# Mutating a minibinder against a fungal DUF423-domain-containing protein

The target was a DUF423-domain-containing protein from fungi.

Target sequence: MSSHDESTPLLKKQNPPTQSMSSNSSTWWRVGAVYGAAAVCLGAFGAHGLKQRINDPAKIASWATAAHYQLVHSVAILIARDNPLAAGLFTAGMTMFSGSIYALILDPARFRVLGPVTPLGGLCLIGGWLSLALGKAPPSNAGELRL

Starting binder: MKEEEIEELIEIAEEAKELAYEAFEADIELTINLIDDDDDDDDDDEYYDEVVKYGKIGIKFFDKLVDDLLKKRLED

All structures and binding outcomes here were computational predictions, and none was measured.

## Round 1: Asp27 to Leu, Asp37 to Asn, Asp39 to Glu

In this model, these mutations left the binder far worse at binding, so the starting design remained the template. Leu27, in the binder's first helix, touched target Phe97 and Pro119 just as Asp had. In the binder's loop, Asn37 gained a hydrogen bond to target Lys59 and Glu39 made no lasting contact. Binder Ala20 and Leu30 lost their packing, possibly reflecting a shifted helix.

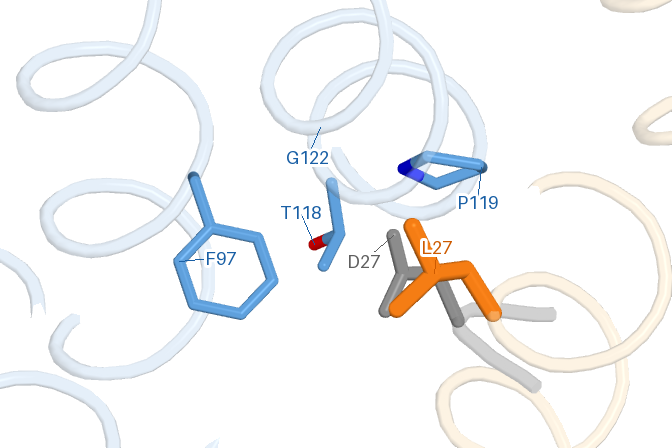
Binder Asp27 to Leu near target Phe97 and Pro119, with the old side chain gray, the new one orange and target residues blue. In every panel, a dashed line is a polar contact in that particular model; the text counts only contacts that most of the models share.

## Round 2: Leu9 to Phe, Ile28 to Thr, Asp39 to Ala

Predicted affinity for this variant stayed about the same, and the template was kept. Phe9 rested against target Leu134, which Leu had only grazed, while the smaller Thr28 nearly let go of target Pro119. Ala39 stayed clear. Binder Arg73 lost its hydrogen bond to the target's Leu134 backbone, so gains and losses may have cancelled.

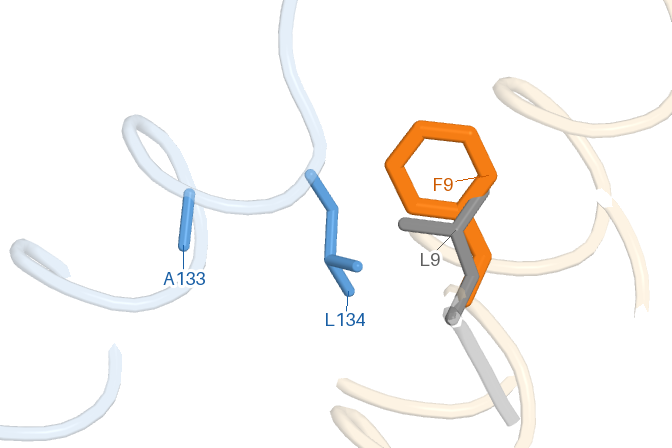
Binder Leu9 to Phe beside target Ala133 and Leu134.

## Round 3: Leu34 to Tyr, Ile59 to Val, Leu69 to His

Our model suggested that this set severely hindered recognition of the target, and it was dropped. No reliable bound arrangement emerged. In the template, Leu34 had met target Ile101, Leu104 and Ile105, Ile59 had met target Leu123, and Leu69 had met target Leu130, Ser131 and Leu134. Disturbing these largely hydrophobic sites together may have been too much.

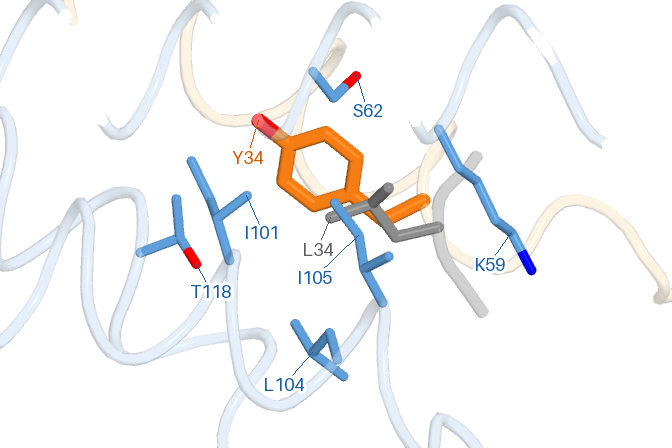
Binder Leu34 to Tyr with target Ile101, Leu104 and Ile105.

## Round 4: Leu9 to His, Ala20 to Val, Leu65 to Ala

These mutations made predicted binding much weaker and were discarded. The complex was again too uncertain to read contacts from. Val20 added bulk where Ala had fitted against target Ile126, Ala65 shortened a side chain that had covered target Gly127, and His9 brought polarity near target Leu134. Any of them could have contributed.

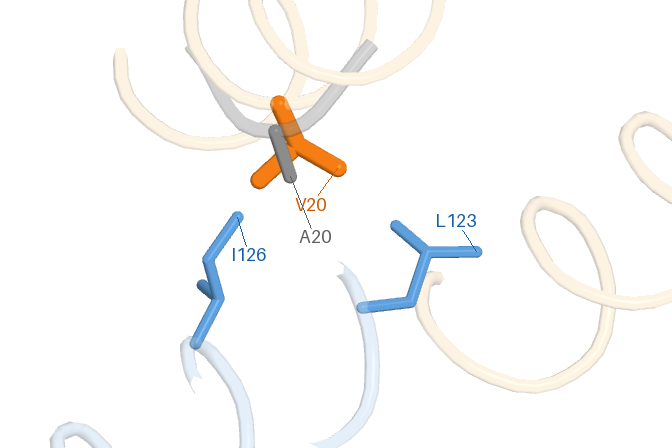
Binder Ala20 to Val near target Leu123 and Ile126.

## Round 5: Asp37 to Ser, Tyr47 to Gln, Leu69 to Ser

Applied to the template, this combination was predicted to be detrimental, and it was set aside. Tyr47, in the binder's second helix, had leaned on target Arg112 and hydrogen-bonded to the backbone of Arg112 and Gly115. Gln kept only a hydrogen bond to Arg112. Ser69 held target Leu134 but lost Leu130 and Ser131, and Ser37 made no contact. These losses apparently outweighed new packing by binder Phe62 and Leu65.

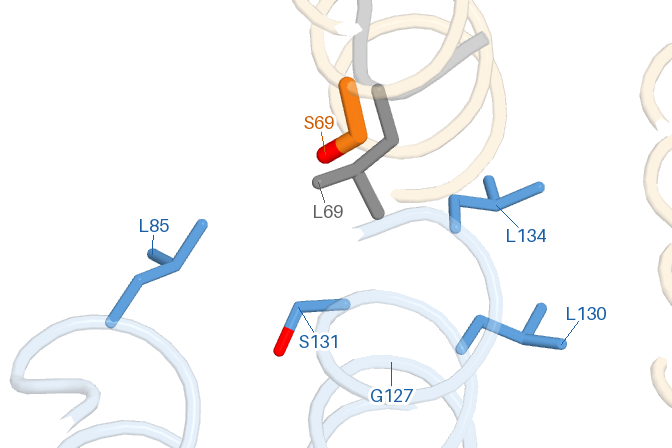
Binder Leu69 to Ser with target Leu130, Ser131 and Leu134.

## Round 6: Ile35 to Val, Ile59 to Met, Leu65 to Phe

When these mutations were introduced, predicted binding improved, and the variant became the template. Leu65 had reached only target Gly127, whereas Phe also spanned target Leu85 and Leu89. Glycine leaves room for a ring, and leucines offer it a nonpolar surface. Met59 still met target Leu123, and Val35 kept target Arg112 but lost Leu104. Binder Ile12 and Arg73 also picked up target Leu134 and Gly135, respectively. Phe65 was a plausible contributor, but was not tested alone.

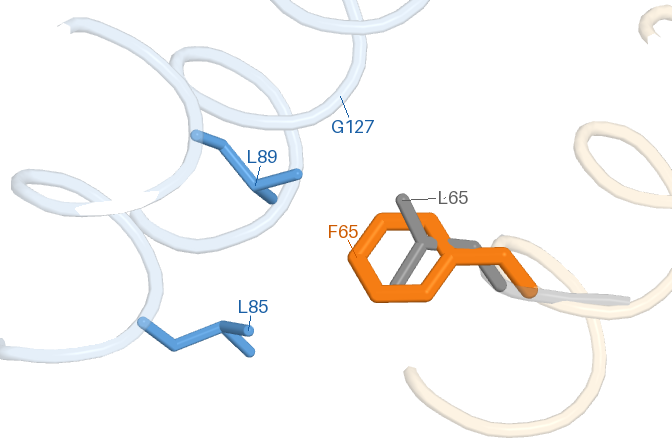
Binder Leu65 to Phe with target Leu85, Leu89 and Gly127.

## Round 7: Leu9 to Met, Asp27 to Leu, Gly58 to Ala

This trio appeared to leave the binder much worse at binding in the model, and was rejected. Met9 kept target Leu134, Ala58 remained at the edge of target Leu120 and Leu123, and Leu27 added target Gly122. As in round 1, Leu27 came with binder Leu30 losing target Ile101, hinting at a poor fit. Binder Tyr54 also lost target Pro116.

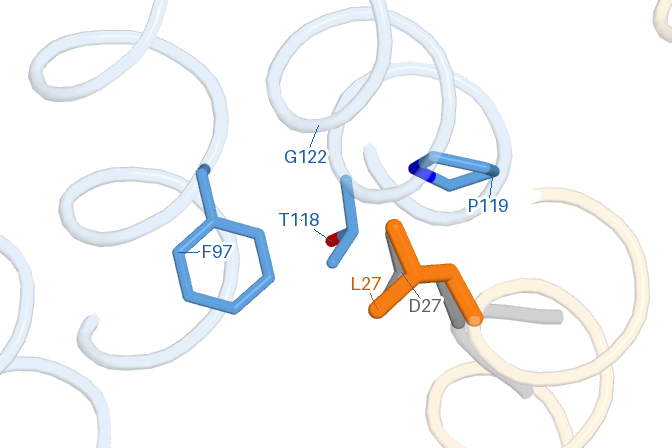
Binder Asp27 to Leu with target Phe97, Pro119 and Gly122.

## Round 8: Leu9 to Lys, Ala23 to Ile, Leu34 to Phe

Predicted affinity fell sharply, so the template stood. Each new side chain actually gained something: Lys9 hydrogen-bonded to the target's Leu134 backbone, Ile23 settled onto target Ile126, and Phe34 added target Ser62. However, binder Ala20 lost target Ile126 and binder Phe24 lost target Pro119. The extra bulk may have propped the first helix away.

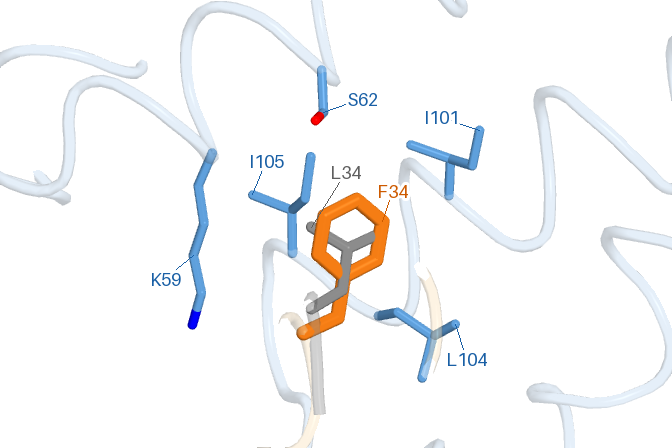
Binder Leu34 to Phe with target Ser62, Ile101, Leu104 and Ile105.

## Round 9: Leu9 to Phe, Leu34 to Ile, Val51 to Asn

The model suggested that these mutations greatly hindered recognition, and none was kept. Phe9 stayed on target Leu134, while Ile34 traded target Ile101 for Ser62. Asn51 touched target Gly115 and Pro116 as Val had, but placed an amide against a largely nonpolar surface, which may have been costly. Binder Thr31 and Arg73 also lost their hydrogen bonds to the target backbone.

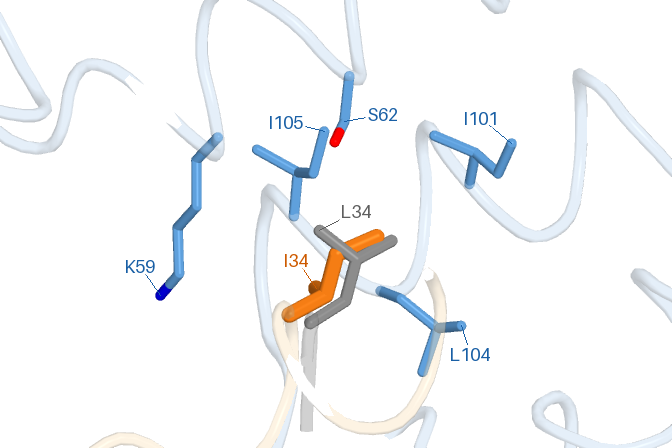
Binder Leu34 to Ile with target Ser62, Ile101, Leu104 and Ile105.

## Round 10: Ala20 to Gly, Ala23 to Gln, Phe62 to Leu

This set made computed binding far weaker and was dropped. Binder Phe62 had bridged target Leu123, Ile126 and Leu130, but Leu reached only Ile126. Gly20 all but lost that same isoleucine, and glycine also tends to destabilize helices. New contacts from Gln23 to target Gly122 and Ile126 apparently could not replace the hydrophobic packing.

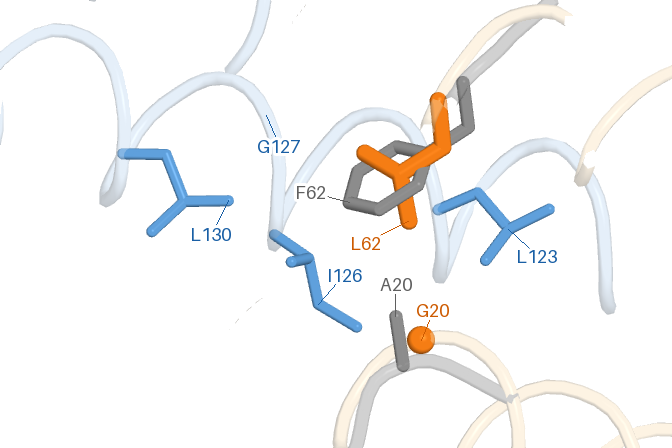
Binder Phe62 to Leu and Ala20 to Gly near target Leu123, Ile126 and Leu130.

## Round 11: Phe24 to Leu, Leu69 to Arg, Arg73 to Asn

Applied together, these mutations were predicted to be roughly neutral, leaving the template unchanged. Leu24 kept target Pro119 and added Leu123. Arg69 left target Leu130, Ser131 and Leu134 for Leu85, while Asn73 preserved the hydrogen bond to the target's Leu134 backbone. Position 69 could apparently accept a long polar side chain, at least in this company.

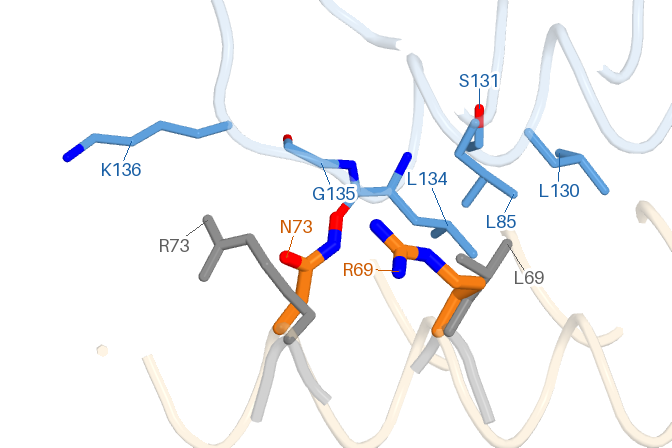
Binder Arg73 to Asn and Leu69 to Arg near target Leu85, Leu130 and Leu134.

## Round 12: Phe24 to Tyr, Tyr47 to Glu, Tyr54 to Asn

With these mutations introduced, predicted binding weakened greatly, and the variant was discarded. Tyr24 touched target Pro119 and Leu123. Glu47 formed a salt bridge with target Arg112 in place of Tyr's packing and backbone hydrogen bonds. Asn54 lost target Pro116, as did binder Val51. An exposed charge pair was probably poor compensation for uncovering the proline.

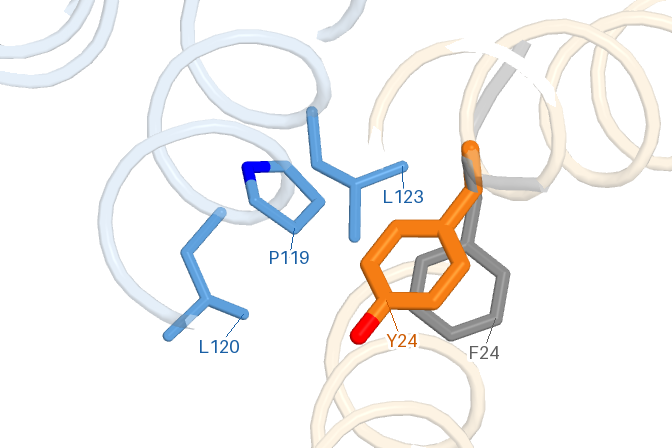
Binder Phe24 to Tyr with target Pro119, Leu120 and Leu123.

## Round 13: Leu69 to Phe, Leu70 to Phe, Arg73 to Leu

In this model, the variant bound far less well, so the template stayed. Phe70 gained a firmer contact with target Leu134, but Phe69 lost target Leu130. Leu73, having no side-chain donor, gave up the hydrogen bond to the target's Leu134 backbone. Binder Leu9 and Ile12 also lost that leucine, suggesting that the adjacent rings crowded this end of the interface.

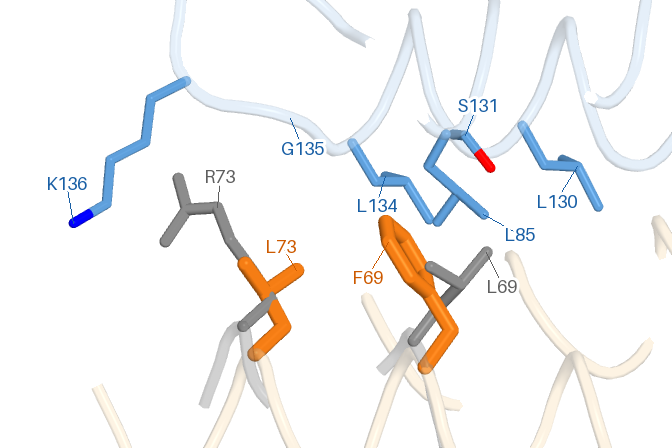
Binder Leu69 to Phe and Arg73 to Leu around target Leu130, Ser131 and Leu134.

## Round 14: Glu7 to Ala, Thr31 to Val, Tyr54 to Ile

Predicted affinity went up, and this variant became the template. Thr31 had hydrogen-bonded to the target's Gly115 backbone. Val, similar in shape but nonpolar, gave up that bond and nestled against target Leu104, Gly115 and Thr118. Ile54 kept target Pro116 covered, and position 7 stayed off the interface. Binder Asp76 also reached target Lys136. Better packing at 31 was a reasonable explanation, though it was not isolated.

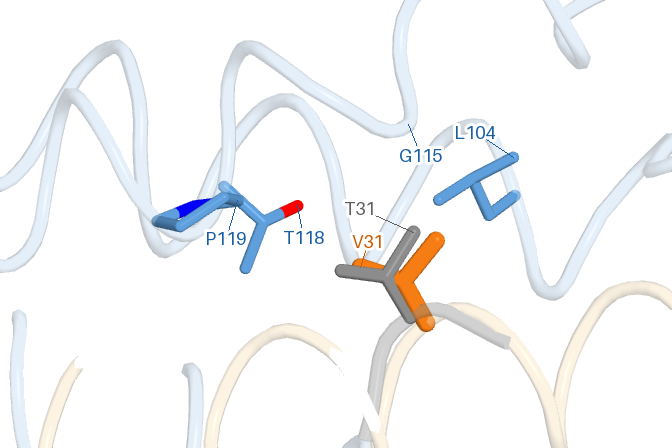
Binder Thr31 to Val with target Leu104, Gly115 and Thr118.

## Round 15: Val31 to Asp, Tyr47 to Gln, Met59 to Leu

Our model suggested that this combination strongly hindered recognition, and it was rejected. Asp31 hydrogen-bonded to target Thr118 but lost Leu104. Gln47 preserved Tyr's contacts with target Arg112, and Leu59 still met target Leu123. Partly burying a charge at 31 was the likeliest cost, although Gln47 had appeared in a weaker variant before.

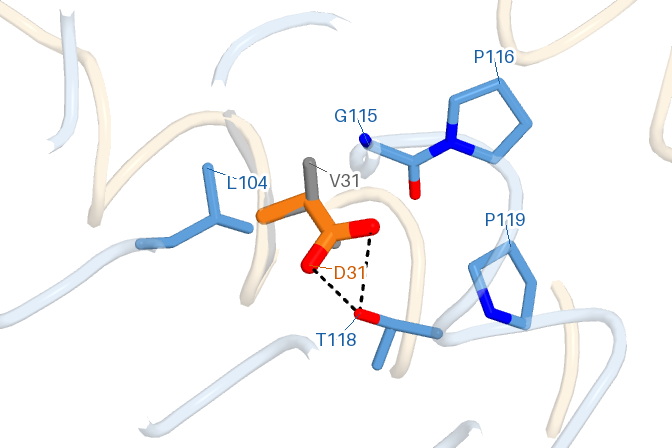
Binder Val31 to Asp with target Leu104, Gly115 and Thr118.

## Round 16: Leu34 to Glu, Asp39 to Glu, Gly58 to Met

These mutations made predicted binding weaker and were not kept. Glu34 hydrogen-bonded to target Ser62 and retained Ile105, but lost Leu's contacts with target Lys59, Ile101 and Leu104. A carboxylate probably suited this greasy patch poorly. Met58 reached target Pro116 and Leu120, yet binder Ile28 and Val31 each lost packing. Glu39 stayed clear.

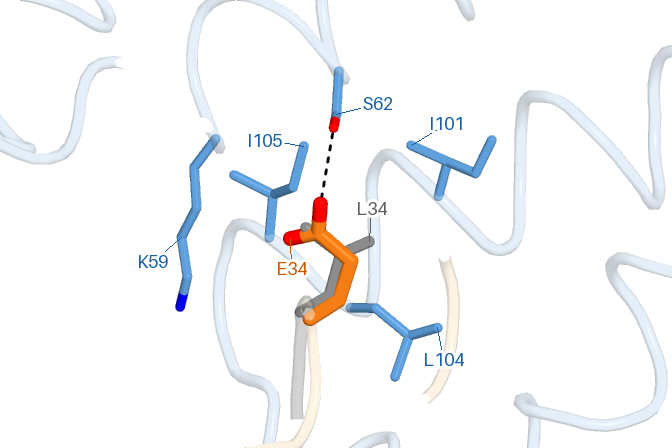
Binder Leu34 to Glu with target Ser62, Ile101, Leu104 and Ile105.

## Round 17: Phe24 to Leu, Leu34 to Ile, Asp44 to Tyr

Applied to the template, this set was predicted to be about neutral and was not adopted. Leu24 again added target Leu123. Ile34 kept target Leu104 and Ile105, exchanging Lys59 and Ile101 for Ser62, and Tyr44 had no lasting contact. Since Ile34 was tolerated here and Phe9 in round 2, Asn51 became the main suspect for round 9, although the templates differed.

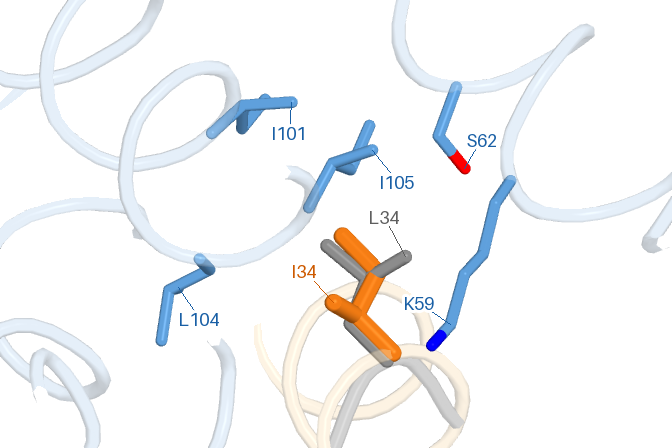
Binder Leu34 to Ile near target Lys59, Ser62, Leu104 and Ile105.

## Round 18: Asp27 to Tyr, Asp37 to Tyr, Phe65 to Met

Once these mutations were introduced, predicted binding stayed about the same, and the template was retained. Tyr27 kept target Phe97 and Pro119 and added Gly122, so position 27 did not seem to need a charge. Met65 held target Gly127 but lost Leu85 and Leu89. Tyr37 made no contact, while binder Asp36 formed a salt bridge with target Lys59, perhaps offsetting some loss.

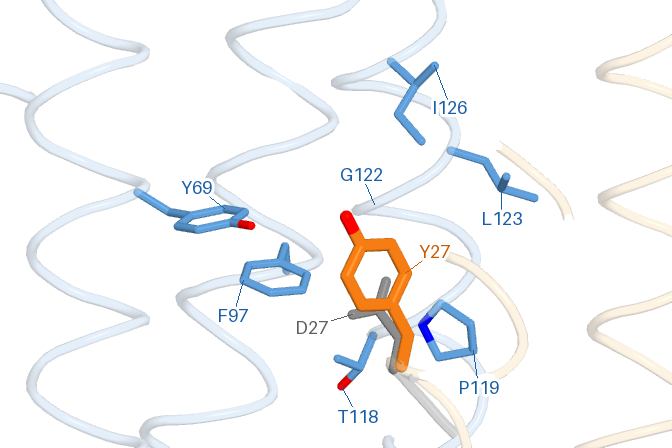
Binder Asp27 to Tyr with target Phe97, Pro119 and Gly122.

## Round 19: Asp44 to Gly, Phe62 to Tyr, Val66 to Met

In this model, these mutations left the binder worse at binding, and they were dropped. Tyr62 kept Phe's contacts with target Leu123, Ile126 and Leu130, and Met66 made firmer contact with Leu130. Gly44 gave up a marginal contact with target Arg112, and binder Asp76 lost target Lys136. The contacts did not clearly explain the decline, though a hydroxyl among hydrophobic residues may have hurt.

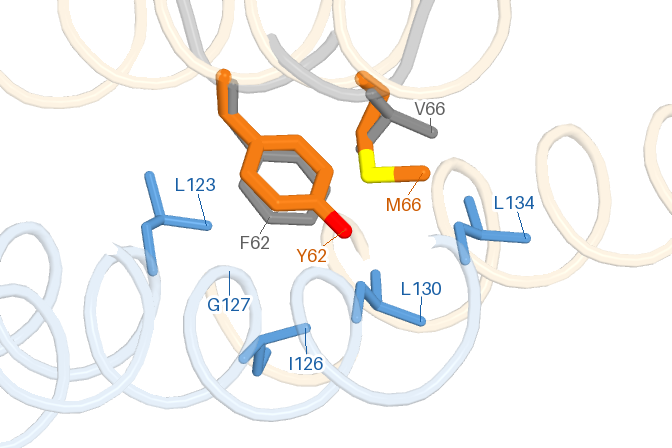
Binder Phe62 to Tyr and Val66 to Met near target Leu123, Ile126 and Leu130.

## The resulting design

The best design came from round 14, with a confidently modelled interface and better predicted binding than the start. It carried Glu7 to Ala, Thr31 to Val, Ile35 to Val, Tyr54 to Ile, Ile59 to Met and Leu65 to Phe.

Final binder: MKEEEIAELIEIAEEAKELAYEAFEADIELVINLVDDDDDDDDDDEYYDEVVKIGKIGMKFFDKFVDDLLKKRLED

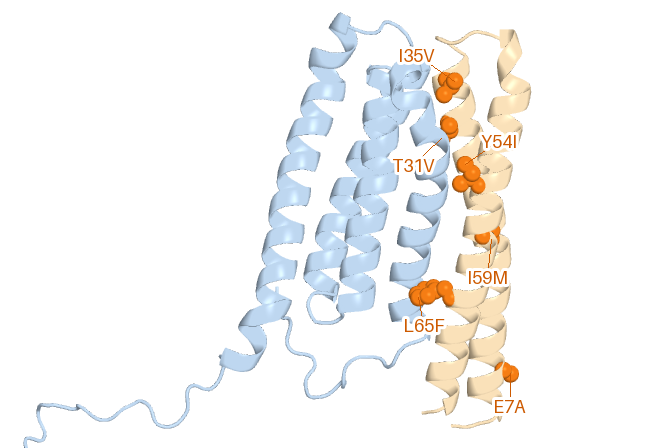
The final complex, with the target pale blue, the binder pale orange and side chains differing from the start as orange spheres.

## What this target wants from a binder

The predictions favored close-fitting hydrophobic side chains along both binder helices, though every preference was inferred from combined mutations. On the first helix, they favored Ala20 against target Ile126, Phe or Leu at 24 on target Pro119, Val31 beside target Leu104, and Leu34 on target Ile101, Leu104 and Ile105, with Ile sometimes tolerated. Position 27 accepted Asp or Tyr.

On the second helix, they favored Tyr47 at target Arg112, nonpolar residues at 51 and 54 over target Pro116, and Phe62 across target Leu123, Ile126 and Leu130. Phe65 covered target Leu85, Leu89 and Gly127, though Met was tolerated. Near target Leu134, Leu69 and a hydrogen-bond donor at 73 served well, but neither seemed indispensable.

The changes to avoid, going by the weaker predicted variants, were acids at 31 or 34, rings at 34, Leu at 27, Asn at 51 or 54, extra bulk at 20 or 23, and replacement of Tyr47 or Phe62. New hydrogen bonds and salt bridges generally did not appear to repay lost hydrophobic packing.